The starting design was an antibody Fv set against a largely helical face of a transposase-like protein from Methanobrevibacter arboriphilus.

Target: MLANTKNERNIEFLINKYKTKQPGEKWDKKREKENGKGAWNMKQKIRIAQIMMGRLNIKGKDKERVIRIIKDIDDFKQICANCSNEKIIAVICFYIMKINNTSIKIEDYKVFIENKLNEKSCLTIITKICNYYQTKTIIL

Starting design: VH: DVHLQESGPGLVKPSQSLSLTCYVTGYSITGDDLLTWIRQFPGNKLEWMGYILLGDKTYYNPSLKNRISITRDTSKNQFFLKLNSVTAEDTASYYCAAMIFGDDAIKEYWGQGTTLTVSS VL: QIVLTQSPAIMSASPGEKVTLTCSASSTVQSFMLYWYQQKPGSSPKLWIYSGSILASGVPARFSGSGSGTSYSLTISSLEAEDGASYFCHQQFRIPQTFGGGTKLEIK

Folding the sequences together gives this model.
């Protein structure tokens, strides 16, 4: 996939430009340098998600939902400090699939097995995401 | 052995403010925890009041219309409820609760509750 | 806001019977954000079933939770005397979070 098109760069630049400060935060040069890293990290998360969604056959509106949830999460480490980006993104994908088909099981998909997911760890992670970001209409 | 206990006045006059403290023992409050206040009215109806979580972000029941404030102090291992301009309709048992996220389990601990009566 | 309706408010059953408590939502709730609490007189509520169907620690295997969308239930496969309590459903899907009115289960 050619992830370096001008349109993709412009979209990622606009996303970083509109990141909001937390209440009480000051603007500082350390935050500006980390925002550059933040754009690169978000690009990597979206790349991981697109590959994973291809493997899981997640398309259309569901694909947009996954990407929106990823962008709404300020810091993956606060969801799971010892988890890879792949594991957290896999949980998001499983949840979106589960909305559409409540009978799916983790063991039926290699993507979830590879990321060492079980239903309890998936539920722990998604419950944190939903409670931490309730004012963002992530799930709808 | 996680334990939560509410502490505050048992009686408050109308128009005054209610202040409650939740004392937590048996573990140290983290930013990951959901720290919640719930009340139970006479007749057993439960009402979610709000919670505080990471970055001191708060979510409140809109029915409490800015009368409510939830804060925490991790150095004291405590969190707090303030409810302003109370009326007799605020008479209830007040509970604090903590939801703790483990690797593959969710646990929730409630205090034993403290009764607030609003009376002249 | 999502209104959770539990009917009836009071239910009686004998030990050994299968009991099903219902919770009806005014709009869709995702099942993993639907919880059940048990409360005995003089005690605080206890988390009983979380994420729609997972038993909290120490909850006997005779309890189960099921449902999706707007219809949820808590089932006790063979009632025991110690199961007499009030049971509340609770949704954490949308703010304000809400509780059902509860069903008081009385043991004959």
């Amino acid at each position: 996939m050619l992830a370096n098109t001008k349109n993709e760069r412009n979209i990622e630049f606009l996303i970083n430009k509109y990141k909001t400060k937390q209440p009480g935060e000051k603007w500082d040069k350390k935050r500006e340098k980390e925002n550059g890293k933040g754009a690169w990290n978000m690009k990597q998360k979206i790349r991981i998600a697109q590959i994973m969604m291809g493997r899981l056959n997640i398309k259309g509106k569901d694909k947009e939902r996954v990407i929106r949830i990823i962008k709404d999460i300020d810091d993956f480490k606060q969801i799971c400090a010892n988890c890879s980006n792949e594991k957290i993104i896999a949980v998001i994908c499983f949840y979106i699939m589960k909305i559409n088909n409540t009978s799916i099981k983790i063991e039926d998909y290699k993507v979830f097995i590879e990321n060492k997911l079980n239903e309890k760890s998936c539920l722990t992670i998604i419950t944190k995401i939903c409670n931490y970001y309730q004012t963002k209409t992530i799930i709808l | 052995d996680v334990h939560l206990q509410e502490s505050g006045p048992g009686l408050v006059k109308p128009s005054q403010s209610l202040s409650l403290t939740c004392y937590v023992t048996g573990y140290s409050i983290t930013g990951d925890d959901l720290l919640t206040w719930i009340r139970q009215f006479p007749g057993n109806k439960l009402e979610w009041m709000g919670y505080i979580l990471l970055g001191d972000k708060t979510y409140y029941n809109p029915s409490l219309k800015n009368r409510i404030s939830i804060t925490r102090d991790t150095s004291k291992n405590q969190f707090f409820l303030k409810l302003n301009s109370v009326t007799a309709e605020d008479t209830a048992s007040y509970y604090c609760a903590a939801m703790i996220f483990g690797d593959d389990a969710i646990k929730e601990y409630w205090g034993q509750g403290t009764t607030l009566t609003v009376s002249s | 806001q999502i209104v959770l309706t539990q009917s009836p408010a009071i239910m009686s059953a004998s030990p050994g019977e299968k009991v099903t408590l219902t919770c009806s939502a005014s709009s869709t709730v995702q099942s993993f954000m639907l919880y059940w609490y048990q409360q005995k007189p003089g005690s605080s509520p206890k988390l009983w079933i979380y994420s729609g169907s997972i038993l909290a620690s120490g909850v006997p295997a005779r309890f189960s939770g099921s449902g999706s969308g707007t219809s949820y239930s808590l089932t006790i496969s063979s009632l025991e005397a110690e199961d007499g309590a009030s049971y509340f459903c609770h949704q954490q899907f949308r703010i304000p979070q809400t509780f059902g009115g509860g069903t008081k289960l009385e043991i004959k």

Nothing here was made or tested in a laboratory; structures and binding effects alike were predicted. Binder residues are marked HC (heavy chain) or LC (light chain) and numbered sequentially along each chain, while unmarked residues are the target's.

Both chains gripped the helix running from K120 to T135. HC CDR1 and CDR2 gathered around K128, N131 and Y132, and HC CDR3 lay over T124 and T127. LC CDR1 covered a hydrophobic patch of Y95, L123, I126 and C130, while LC CDR3 reached Q134 and the tail beyond. Each mutant was compared with the template, the best design up to that point.

We begin with HC D32→E/L54→V. The CDR1 aspartate had formed a salt bridge with K128 and a hydrogen bond from its own backbone to Y132; the CDR2 leucine had rested on Q78 and Y132. Predicted affinity rose, and this mutant became the template. The glutamate kept the salt bridge and the valine kept both neighbours. Longer reach or a more compact fit may have helped, though the contacts showed no obvious gain.

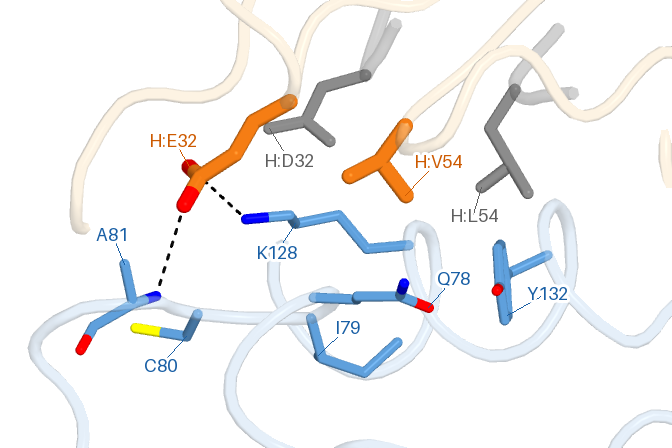
HC D32→E/L54→V near target Q78, K128 and Y132, with old side chains gray, new ones orange and target residues blue. In every panel, a dashed line is a polar contact in that particular model; only those that persist from model to model count as bonds in the text.

Next came HC E32→P/LC F32→L, replacing the partner of K128 and the CDR1 ring that covered the hydrophobic patch. The pair was predicted to be severely damaging. No reliable binding arrangement emerged. Proline cannot form a salt bridge and leucine offers less surface than phenylalanine, so either edit could have been responsible.

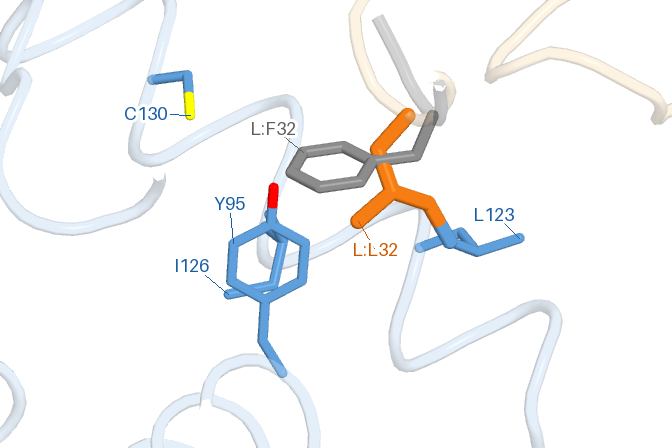
LC F32→L with target Y95, L123, I126 and C130.

In HC L34→S/K57→W, the CDR1 leucine had leaned on N131, and the CDR2 lysine had hydrogen-bonded to the backbone of Y132. This mutant came out far behind in the prediction. Its position on the target was uncertain, so we can only suspect lost packing from the small serine or crowding from the tryptophan.

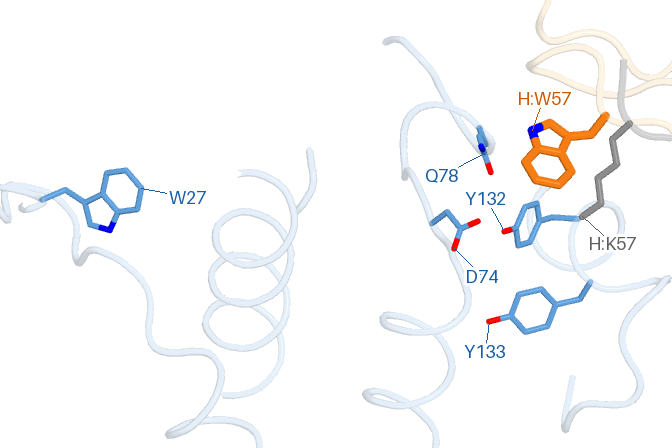
HC K57→W with target D74, Q78 and Y132.

LC F32→W/M33→F enlarged the phenylalanine on the hydrophobic patch and the adjacent methionine, which had touched T127 and C130. Predicted affinity fell. The tryptophan reached F94 and K98 but left C130, and the new phenylalanine traded T127 for Y95. Bulkier rings perhaps fitted the helix less closely, since HC K57 and HC D104 also lost contacts.

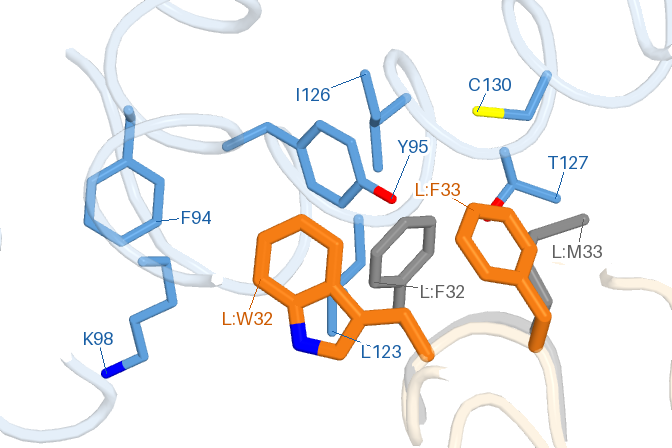
LC F32→W/M33→F with target F94, Y95, K98, T127 and C130.

HC D103→E/LC F93→W changed both CDR3 loops. The aspartate had only grazed S121 and T124, and the phenylalanine had rested on I139. The combination was predicted to be advantageous and became the template. The longer glutamate reached K87 for a salt bridge, while the tryptophan brushed Y95, C130 and Q134. The charge pair was a plausible reason, but neither edit was tried alone.

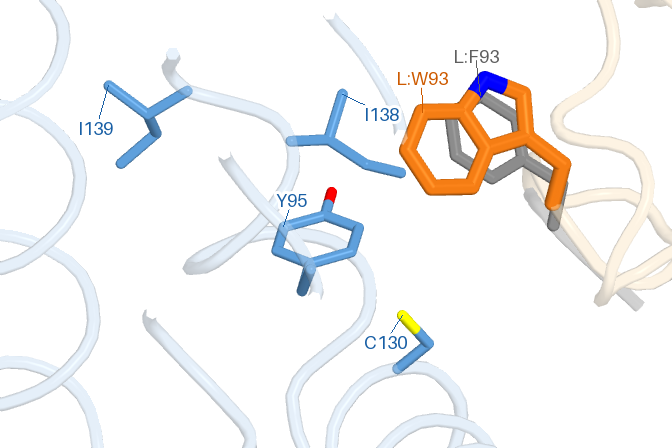
LC F93→W with target Y95, C130 and I139.

Then came HC Y59→R/LC Q97→R. The CDR2 tyrosine had packed against Y132 and Q134 and bonded to the backbone of Y132; the CDR3 glutamine had hydrogen-bonded to N131. These edits were predicted to be tolerated, with no clear gain, and the template stayed. Both arginines preserved those hydrogen bonds, and HC R59 lay along Q134 and T135. They apparently served as substitute donors, while other contacts around Y132 were reshuffled.

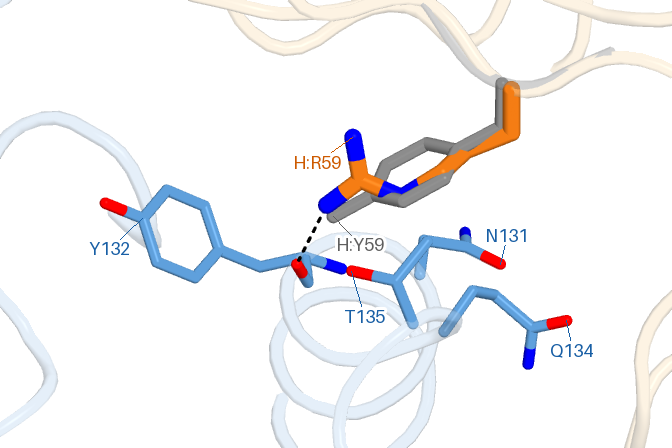
HC Y59→R with target Y132, Q134 and T135, the old binder laid onto the new pose.

LC V29→I/Q97→R paired the same replacement of the glutamine at N131 with an edit to a CDR1 valine that had no lasting target contact. Predicted affinity held about level, leaving the template in place. The isoleucine also stayed clear of the target, and the arginine again bonded to N131, so the edited positions probably offered much what they had before.

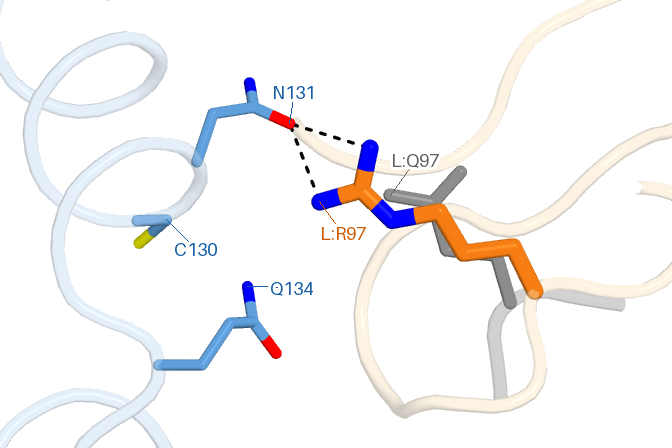
LC Q97→R with target C130, N131 and Q134.

HC L34→I/Y51→D/LC I54→R altered a leucine lying on N131 and Y132, a CDR2 tyrosine bonded to both the side chain and backbone of N131, and an LC CDR2 isoleucine resting on K120. The set was predicted to be very harmful. The isoleucine retained only N131, and the short aspartate lost touch with the target. The arginine paired with E119 but sat near the like-charged K120. Losing the tyrosine's bonds was a likely cost, possibly compounded by repulsion.

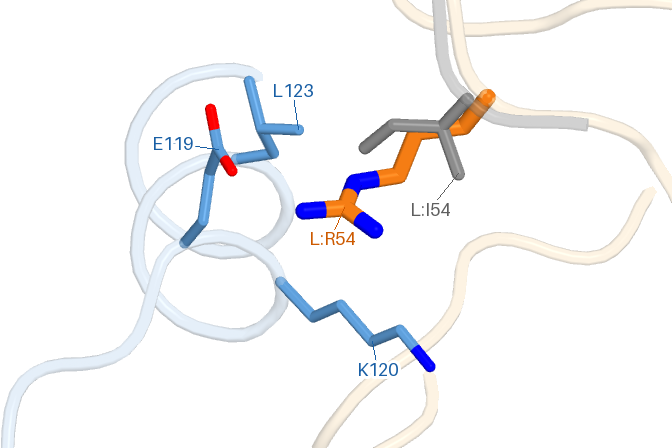
LC I54→R with target E119, K120 and L123.

HC L53→I/Y59→R/LC Q97→R revisited the tyrosine at Y132 and Q134 and the glutamine at N131, adding a CDR2 leucine that had touched only Y132. This mutant came out ahead in the prediction and became the template. The isoleucine spanned N131, Y132 and T135. HC R59 bonded to the backbone of Q134, LC R97 bridged N131 and Q134, and HC K57 found Q78. Because the arginines alone had made little difference, the isoleucine evidently tipped the balance in their company, perhaps by seating its branched side chain more snugly on the helix.

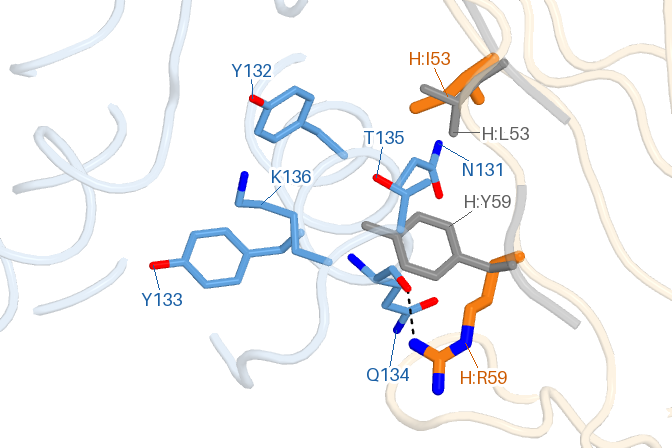
HC L53→I/Y59→R with target N131, Y132, Q134 and T135.

With HC E32→D/L34→Q, the positions in question were the glutamate, which now bonded to the backbone of A81 as well as K128, and the leucine on N131. The prediction put this mutant behind. The aspartate kept K128 but missed A81, while the glutamine replaced packing with a hydrogen bond to N131. Shorter reach or the loss of a nonpolar cushion could explain the decline.

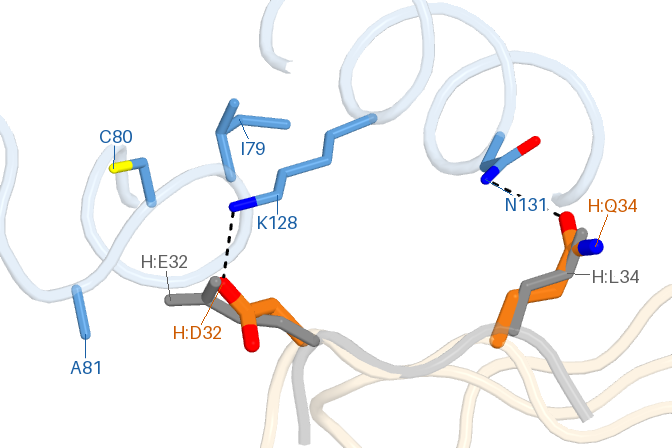
HC E32→D/L34→Q with target A81, K128 and N131.

HC I53→T/LC W93→F shrank the isoleucine across N131, Y132 and T135 and the tryptophan, which in this template rested on Y95. Predicted affinity dropped sharply. The threonine scarcely reached N131, and the phenylalanine lost Y95, though its backbone still bonded to Q134. Reduced nonpolar coverage was the likely cause.

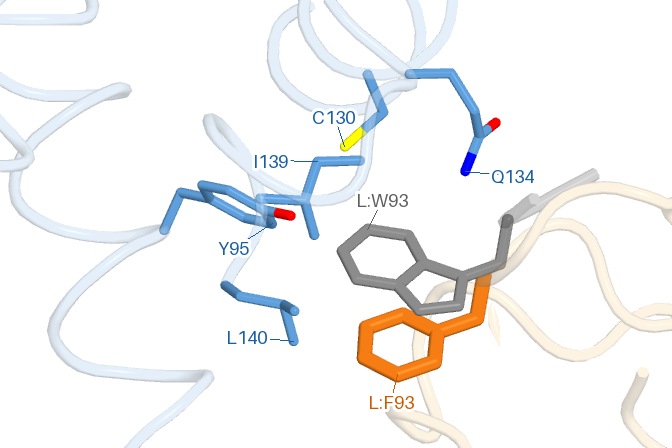
LC W93→F with target Y95, C130 and Q134.

HC E32→D/LC R97→K conserved both charges, editing the glutamate between A81 and K128 and the arginine between N131 and Q134. The changes were predicted to be harmful. The aspartate again missed A81, and the lysine held only Q134. Charge alone seemed insufficient: glutamate reaches farther than aspartate, and arginine's broad head can engage more partners than lysine's tip.

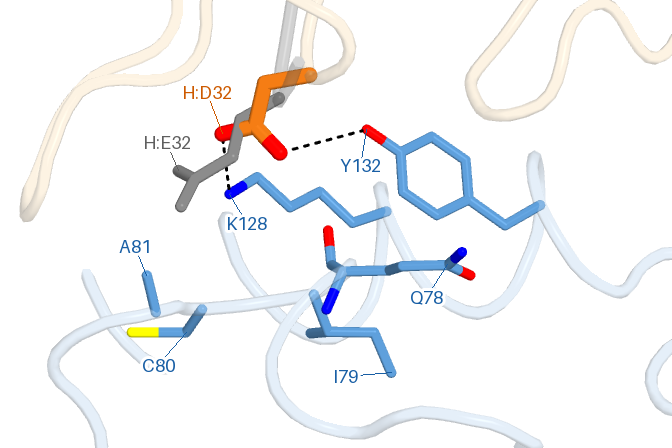
HC E32→D with target A81, K128 and Y132.

LC Q92→M/W93→F/R97→Q lay wholly within CDR3. All the old residues had bonded to Q134, the glutamine and tryptophan through their backbones, with the tryptophan also on Y95 and the arginine on N131. The prediction placed this mutant far behind. The backbone bonds survived, but the Y95 contact vanished and LC Q97 only skimmed N131 and Q134. Those side-chain losses probably mattered, though the methionine's share was unknown.

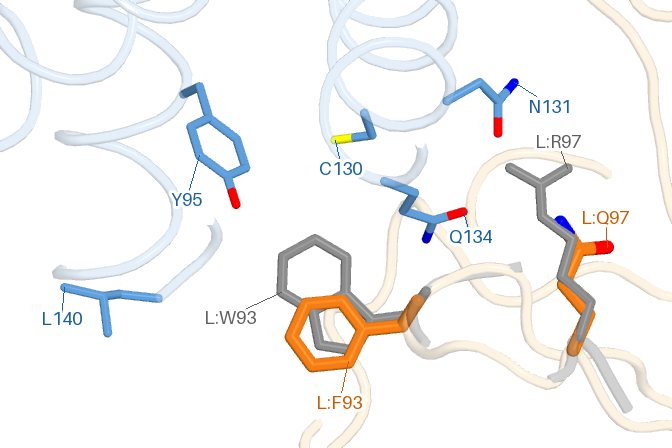
LC W93→F/R97→Q with target Y95, N131 and Q134.

In HC I53→N/A105→G/LC R97→H, the isoleucine had covered N131, Y132 and T135, the CDR3 alanine had grazed T124, and the arginine had linked N131 and Q134. Together the edits were predicted to be highly damaging. The asparagine bonded to the backbone of N131 but gave up the packing, the glycine made only faint contact, and the histidine kept just Q134. A polar bond seemed poor compensation for the lost fit, and glycine may have loosened its loop.

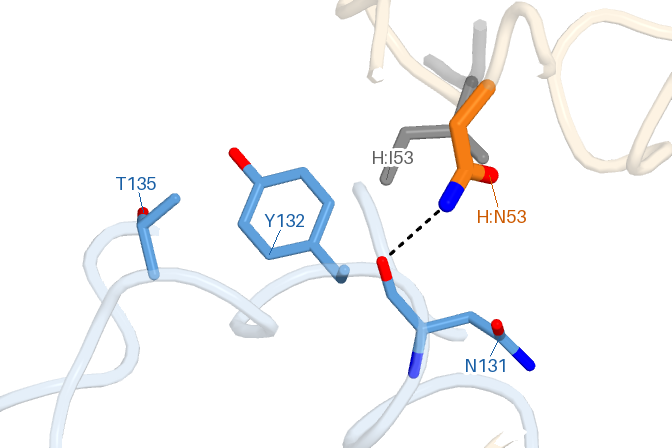
HC I53→N with target N131, Y132 and T135.

HC Y51→R/V54→I changed the tyrosine that bonded to the backbone of N131 and packed on N131 and T135, along with the valine on Q78. Predicted affinity fell steeply. The arginine bonded to the N131 side chain instead, without the ring's packing, while the isoleucine stayed on Q78. Neighbouring contacts with A81, Q78 and T135 disappeared, suggesting that the ring had helped position the heavy chain.

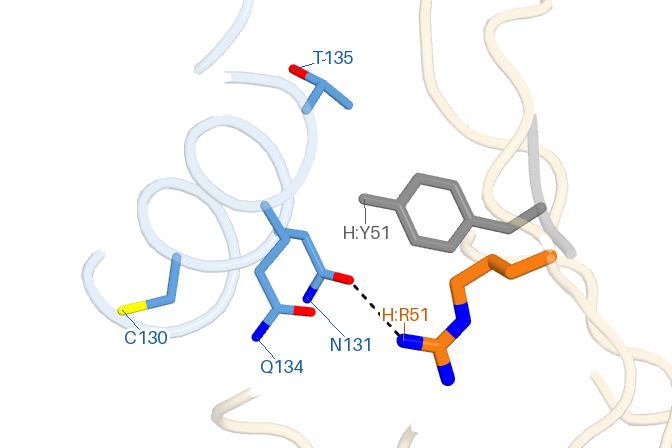
HC Y51→R with target N131, Q134 and T135.

HC F101→Y/LC R97→Q involved the CDR3 ring over T124, T127 and K128, and again the arginine bridging N131 and Q134. This pair was predicted to do major harm. The tyrosine kept the packing and added a hydrogen bond to N131, but the glutamine hardly touched either partner. Glutamine had served in earlier templates, so the arginine may have become important alongside HC I53 and HC R59; a penalty for burying the hydroxyl was also possible.

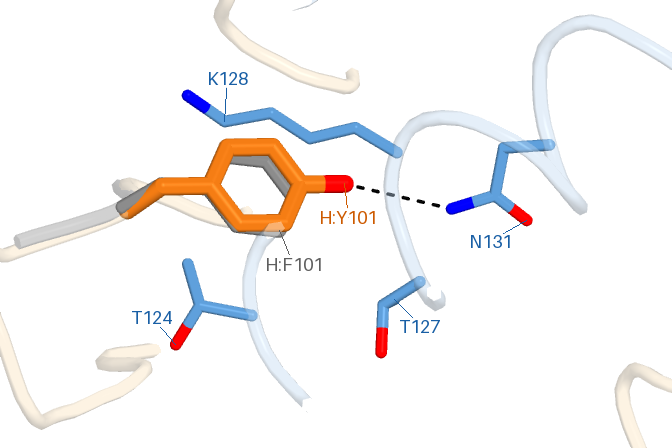
HC F101→Y with target T124, T127, K128 and N131.

HC D104→R/LC W93→G replaced a CDR3 aspartate lying against K120 and S121 and the tryptophan on Y95. The mutant came out behind in the prediction. The arginine shifted from K120 to N118, perhaps avoiding a like charge, and the glycine kept the backbone bond to Q134 but lost Y95. Either change could have contributed.

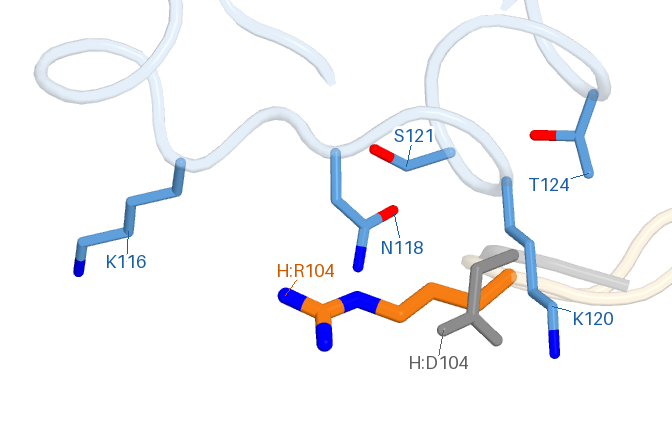
HC D104→R with target N118, K120 and S121.

The best design overall was therefore the template carrying HC D32→E/L53→I/L54→V/Y59→R/D103→E and LC F93→W/Q97→R. It came out far ahead of the start in predicted affinity, with a confidently modelled interface, although the K87 salt bridge was no longer among its contacts.

Final design: VH: DVHLQESGPGLVKPSQSLSLTCYVTGYSITGEDLLTWIRQFPGNKLEWMGYIIVGDKTRYNPSLKNRISITRDTSKNQFFLKLNSVTAEDTASYYCAAMIFGEDAIKEYWGQGTTLTVSS VL: QIVLTQSPAIMSASPGEKVTLTCSASSTVQSFMLYWYQQKPGSSPKLWIYSGSILASGVPARFSGSGSGTSYSLTISSLEAEDGASYFCHQQWRIPRTFGGGTKLEIK

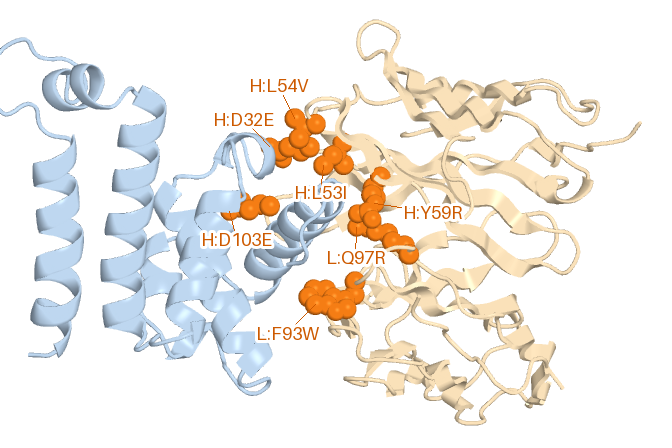
The whole final complex, with the target pale blue, the binder pale orange and side chains that differ from the start as orange spheres.

So what did this target want? Bearing in mind that the edits came in groups, the predictions favored close packing around N131, Y132 and T135, supplied by aromatic HC Y51 and aliphatic HC L34 and HC I53, with compact HC V54 on Q78. They favored long hydrogen-bond donors at Q134, namely HC R59 and LC R97 in combination with HC I53, and an acid at HC 32 long enough to reach both K128 and A81. Along the rest of the face, they favored nonpolar cover from HC F101 over T124 and T127, LC F32 and LC M33 on the hydrophobic patch, and the large ring of LC W93 on Y95.

The changes to avoid, on these predictions, were polar replacements at HC 34 or HC 53, loss of the HC 51 ring, a shorter acid or proline at HC 32, extra bulk at LC 32 and LC 33 together, and arginines beside K120. A new hydrogen bond or salt bridge was not enough when the same mutant gave up established packing or a side chain that bridged neighbouring target residues.